Biochemist: What is the target, and where does the binder sit?

Structural biologist: It is a bacterial Toll/interleukin-1 receptor domain-containing protein. The site is mostly helical, mixing nonpolar side chains with lysines and glutamates. All the structures and binding effects we discuss are computed, not measured.

Biochemist: The target sequence is: MSRPIEIFISYAHVNAAWFGKLSPLLRFREKTRLAHVWHDQKLEAGDRWDPEIRKALDTMDVFVCLVSYEFLASGYIMDVELKKALEREAAGEVQIVPIILYEVNMKVECPELFPFNPLPAWGKCWRDFEKDGGEYQDAHKPIRDGLRQAIEKAKARTP

The starting minibinder, 94 residues long, is: KKKKKYNSIQFSRIRKLYRKRKRKGKGSLFDFIRLVYSAEAFLDEDDYDYDKKELRIIRKALRAYNRDLKKMKLSKSFRKRYKRIESKLDDLLR

How do they meet?

Structural biologist: Binder helix 1 lies against target V108 and P111. Helix 2 runs from target K83 and E87 past E112 to K107, while a later loop and helix 4 cover target A90.

Biochemist: What does F78Y do in the binder's helix 4?

Structural biologist: Predicted affinity falls sharply. Either ring rests on target A90, though binder D44 loses touch with target F114. The added hydroxyl may be poorly accommodated in this nonpolar contact.

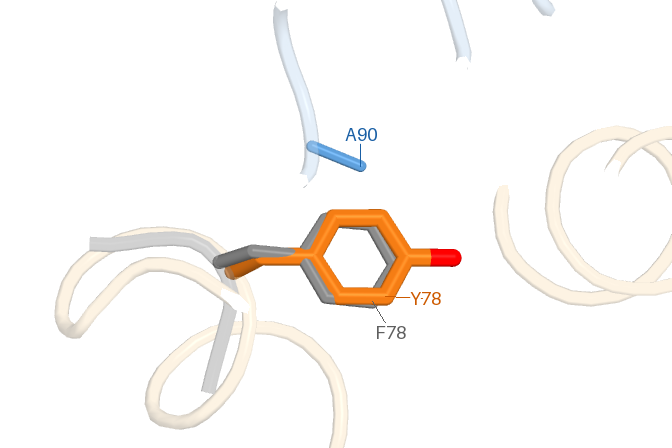
F78Y beside target A90, with the old side chain gray, the new one orange and the target blue. In every panel, a dashed line is a polar contact in that particular model; the text follows the consensus of the predictions, so the two can differ.

Biochemist: And S75N, in the loop before that helix?

Structural biologist: A large predicted loss. Serine makes two hydrogen bonds to the backbone of target A90. Asparagine keeps only the one between backbones, bonding instead to the target's E89 backbone and touching A90 and G92. The new contacts apparently cannot replace the short hydroxyl's bond.

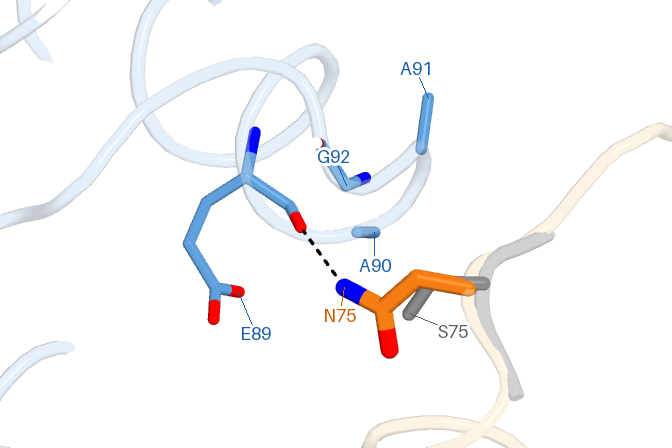
S75N with target E89, A90 and G92.

Biochemist: What about S38T in helix 2?

Structural biologist: Predicted affinity rises, and this becomes the working design. Serine only grazes target P111, whereas threonine settles against it, probably because its extra methyl fills a small gap.

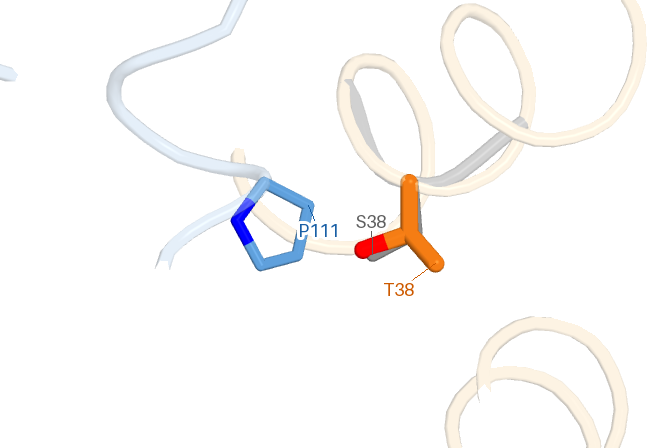
S38T next to target P111.

Biochemist: How does F30L, earlier in that helix, fare?

Structural biologist: It brings a large predicted loss. Leucine meets target K83 and L86 just as phenylalanine does, so the contacts leave this unexplained.

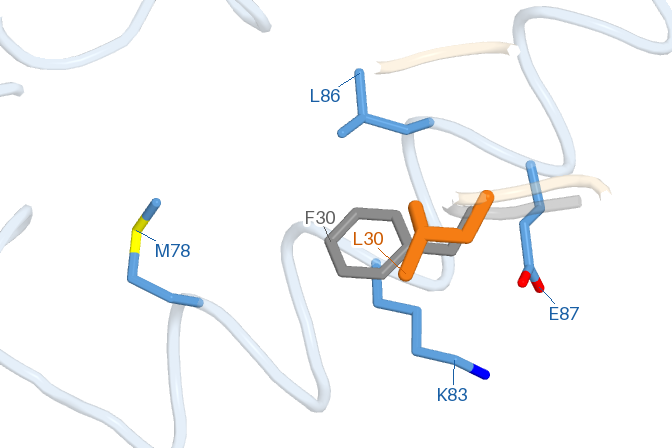
F30L near target K83 and L86.

Biochemist: And R34Q, one turn along?

Structural biologist: Predicted affinity falls. Arginine forms a salt bridge with target E112. Glutamine still touches and hydrogen-bonds to that glutamate, which suggests the positive charge itself matters.

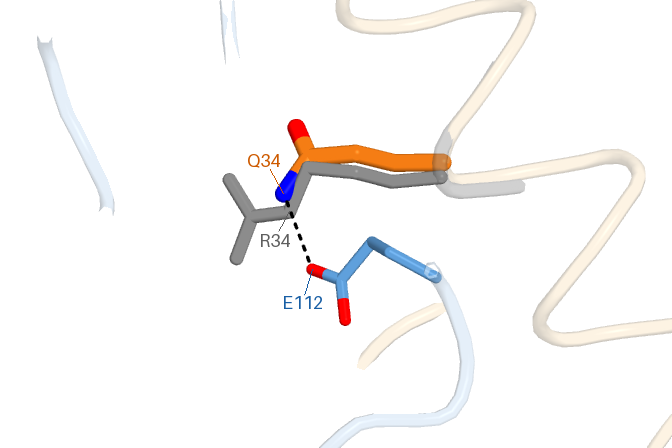
R34Q facing target E112.

Biochemist: What comes of F30Y/Y37F/I85A, across helices 2 and 4?

Structural biologist: Predicted affinity is about level, so the working design stays. Binder Y30 adds a hydrogen bond to the target's M78 backbone, and binder R81 one to the P115 backbone. Without a hydroxyl, binder F37 loses the bond to target E89, as well as contact with L86. Binder position 85 has no lasting contact either way. Gains and losses may cancel.

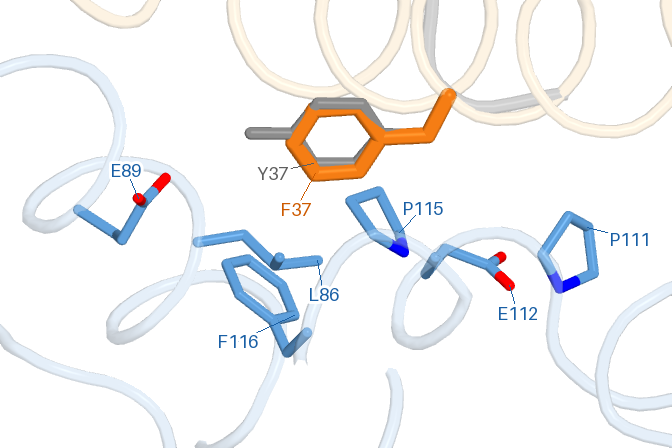
Y37F among target L86, E89, E112, P115 and F116.

Biochemist: What about R34F in helix 2?

Structural biologist: The predicted loss is large. The ring lies against target P111 and E112 but cannot form a salt bridge, again pointing to charge. In helix 1, Y6 also loses packing against target N105, and I9 against target V108.

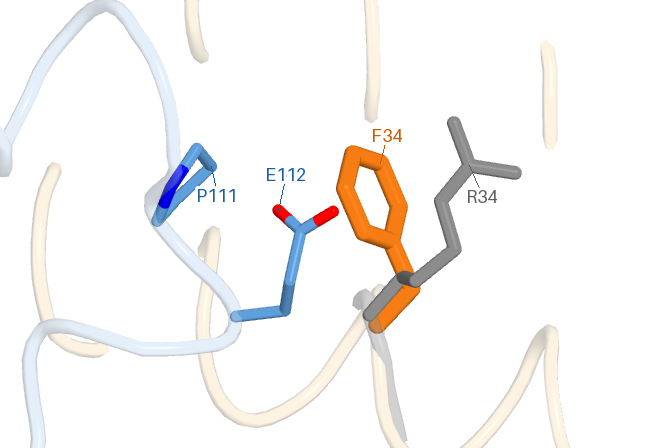
R34F with target P111 and E112.

Biochemist: And Q10L/D44S/L74V, in helix 1, helix 2 and the later loop?

Structural biologist: A predicted gain, so all three join S38T in the working design. Binder L10 trades glutamine's hydrogen bond to the target's K107 backbone for packing against K107 and P111, whose hydrocarbon portions plausibly suit leucine. Binder S44 hydrogen-bonds to K107 in place of aspartate's salt bridge, and V74 keeps leucine's contact with target A90. No one substitution can take the credit.

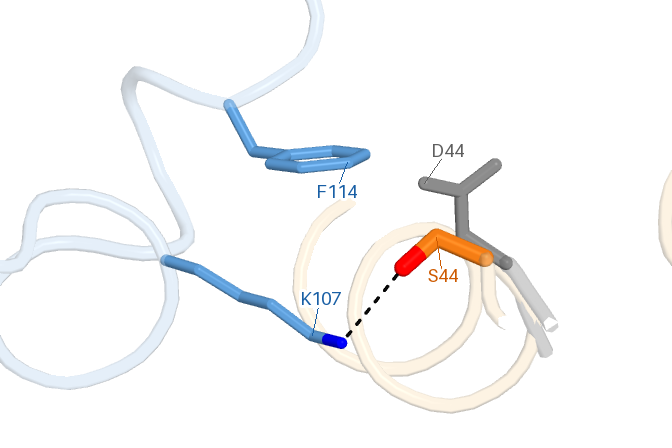
D44S beside target K107 and F114.

Biochemist: How about I9Y/Y37W/R81D, in helices 1, 2 and 4?

Structural biologist: Predicted affinity falls. Binder Y9 still meets target V108, but tryptophan gives up the hydrogen bond to target E89 and contacts with L86 and F116. Binder position 81 loses its faint touch on target P115. A new salt bridge from binder R13 to target E112 seems not to compensate. The bulkier ring may fit badly, though its effect is not isolated.

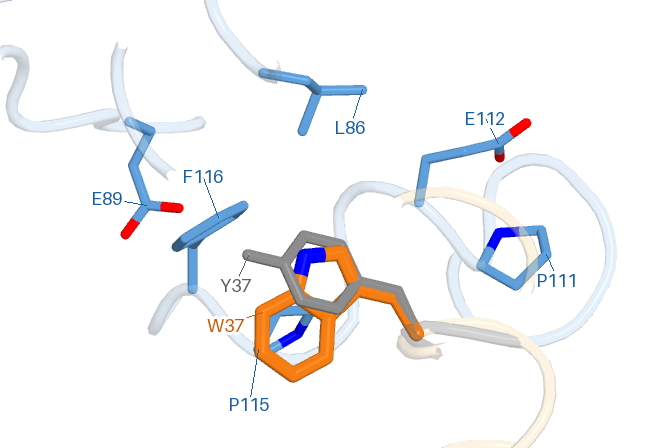
Y37W amid target L86, E89, E112, P115 and F116.

Biochemist: What happens with I9D/I33G/Y37M, in the first two helices?

Structural biologist: There is a large predicted loss, and the binder cannot be placed reliably, so its new contacts are unknown. Previously, I9 covered target V108, I33 covered target L86, E87 and A90, and Y37 reached target P115 and F116. Removing so much nonpolar surface is a likely cause, and glycine may also weaken the helix.

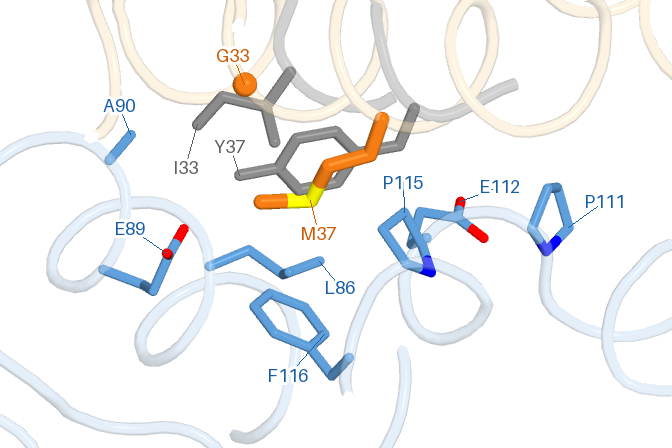
Y37M and I33G with target L86, A90, P115 and F116.

Biochemist: And N7G/L10R/F30Y, in the same two helices?

Structural biologist: This design shows a predicted loss. Binder Y30 again bonds to the target's M78 backbone, but R10 keeps only target K107, letting go of P111. Glycine removes a marginal contact with K107, and binder Y6 loses its hydrogen bond to target N105. A looser helix 1 could be responsible.

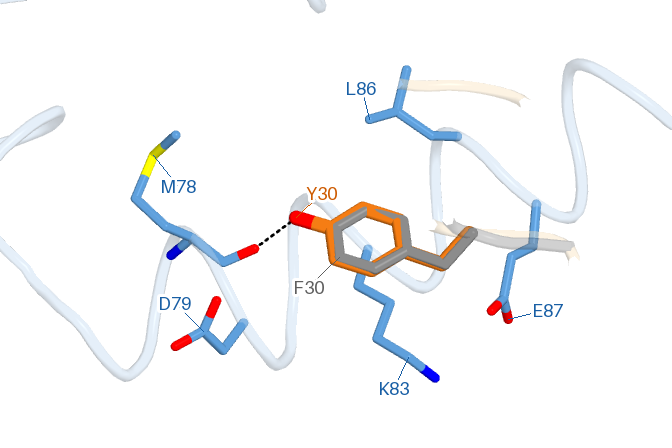
F30Y near target M78, K83 and E87.

Biochemist: What does L29W/Y37R/A41L do, all in helix 2?

Structural biologist: Predicted affinity falls steeply, with no trustworthy arrangement of the complex. In the working design, L29 touches target E87, Y37 occupies a largely nonpolar patch, and A41 sits against target K107 and F114. Added bulk or a buried charge might disrupt that fit, but the causes cannot be separated.

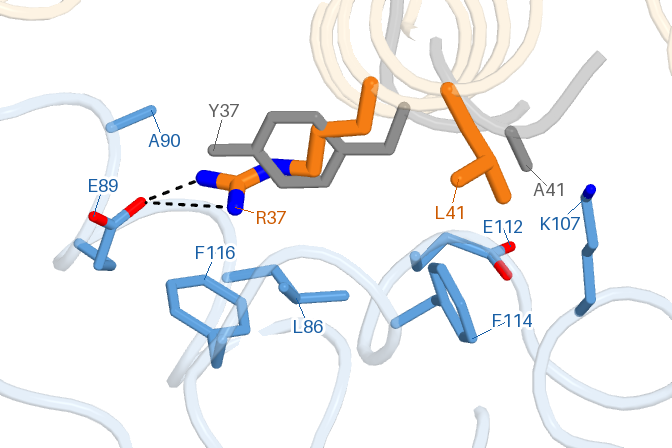
Y37R and A41L with target E89, K107, F114 and F116.

Biochemist: And S75Y, back in the loop?

Structural biologist: It gives a large predicted loss. Tyrosine reaches target A91 and G92 but, like asparagine, forfeits serine's side-chain bond to the A90 backbone. Both results suggest that this bond matters more than extra packing.

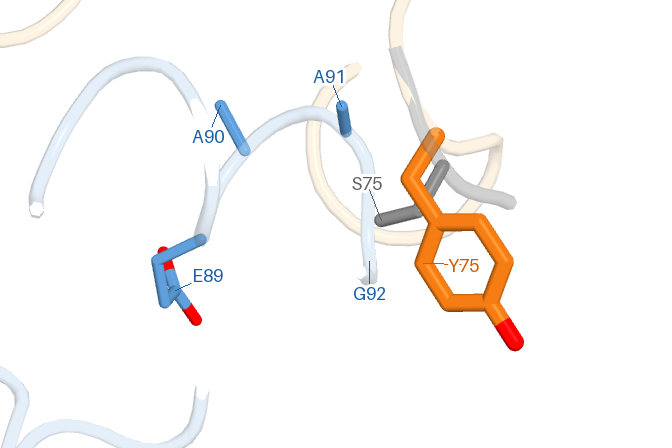
S75Y beside target A90, A91 and G92.

Biochemist: What about I9N in helix 1?

Structural biologist: Predicted affinity hardly moves, and the substitution is not kept. Asparagine still contacts target V108, and binder R13 gains a hydrogen bond to the target's E109 backbone. A nonpolar side chain seems optional here.

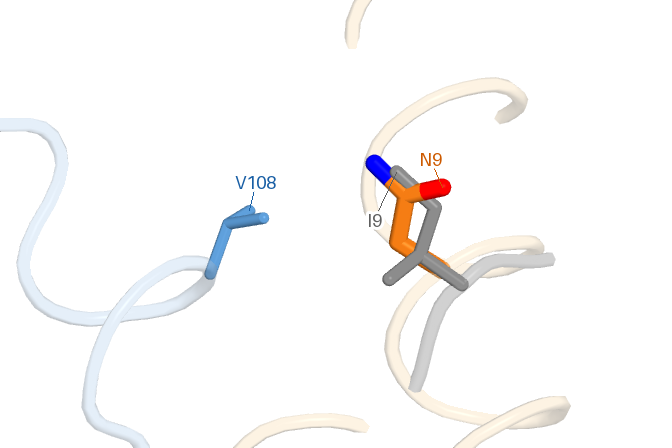
I9N next to target V108.

Biochemist: How does F30V in helix 2 compare?

Structural biologist: Predicted affinity is essentially unchanged, so F30 stays. Valine keeps target K83 and adds E87, while binder R13 and R34 gain bonds to the backbones of target E109 and M78, respectively. A ring is apparently unnecessary, although why leucine fares so poorly in an earlier working design remains unclear.

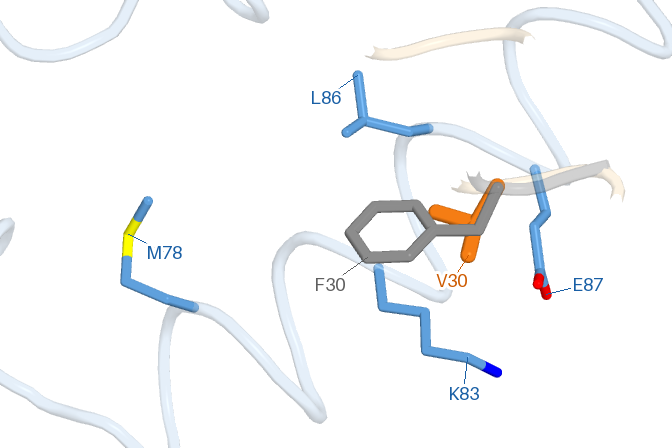
F30V with target M78, K83 and E87.

Biochemist: And Y37H, in the same helix?

Structural biologist: Predicted affinity rises, and the working design takes it on. Histidine gives up target L86 and the bond to E89, but hydrogen-bonds to the E112 backbone while staying against E112, P115 and F116. Binder R81 now forms a salt bridge with target E89, and both it and binder E40 contact target P115. The smaller polar ring may make room for these neighbours.

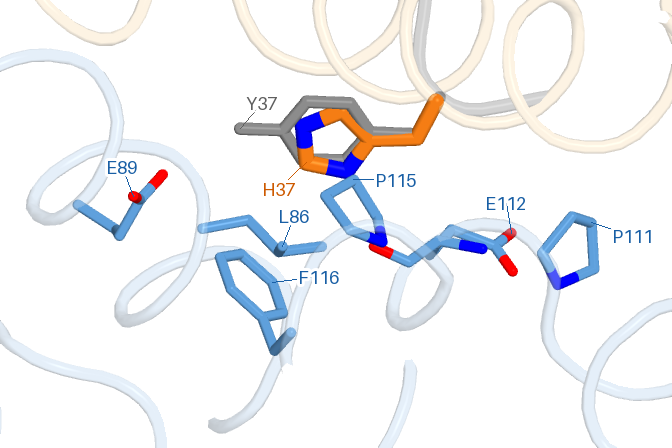
Y37H among target E89, E112, P115 and F116.

Biochemist: Which design is best overall?

Structural biologist: The one carrying Q10L/Y37H/S38T/D44S/L74V, with a large predicted gain over the start and a confidently modelled interface. Its sequence is: KKKKKYNSILFSRIRKLYRKRKRKGKGSLFDFIRLVHTAEAFLSEDDYDYDKKELRIIRKALRAYNRDLKKMKVSKSFRKRYKRIESKLDDLLR

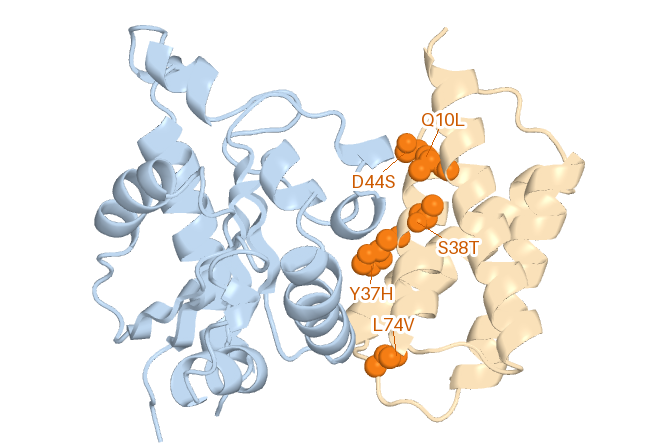
The whole final complex, with the target pale blue, the binder pale orange and the substituted side chains as orange spheres.

Biochemist: So what does this target want from a binder?

Structural biologist: The predictions favor a close-fitting helix 2: nonpolar I33 against target L86 and A90, a positive charge at 34 for target E112, threonine at 38 against target P111, and histidine at 37 beside target P115 and F116, with binder R81 pairing with target E89. Binder L10, A41, S44 and E45 surround target K107, though their separate contributions are unresolved. At target A90, the predictions prefer serine at binder position 75 and phenylalanine at 78.

Binder position 9 tolerates asparagine, and 30 accepts valine but not leucine. The predictions argue against removing the charge at 34, enlarging 75 or adding a hydroxyl at 78. Less certainly, since these substitutions come only in groups, they also disfavor glycine at 33, extra bulk at 29 and 41, and tryptophan, methionine or arginine at 37.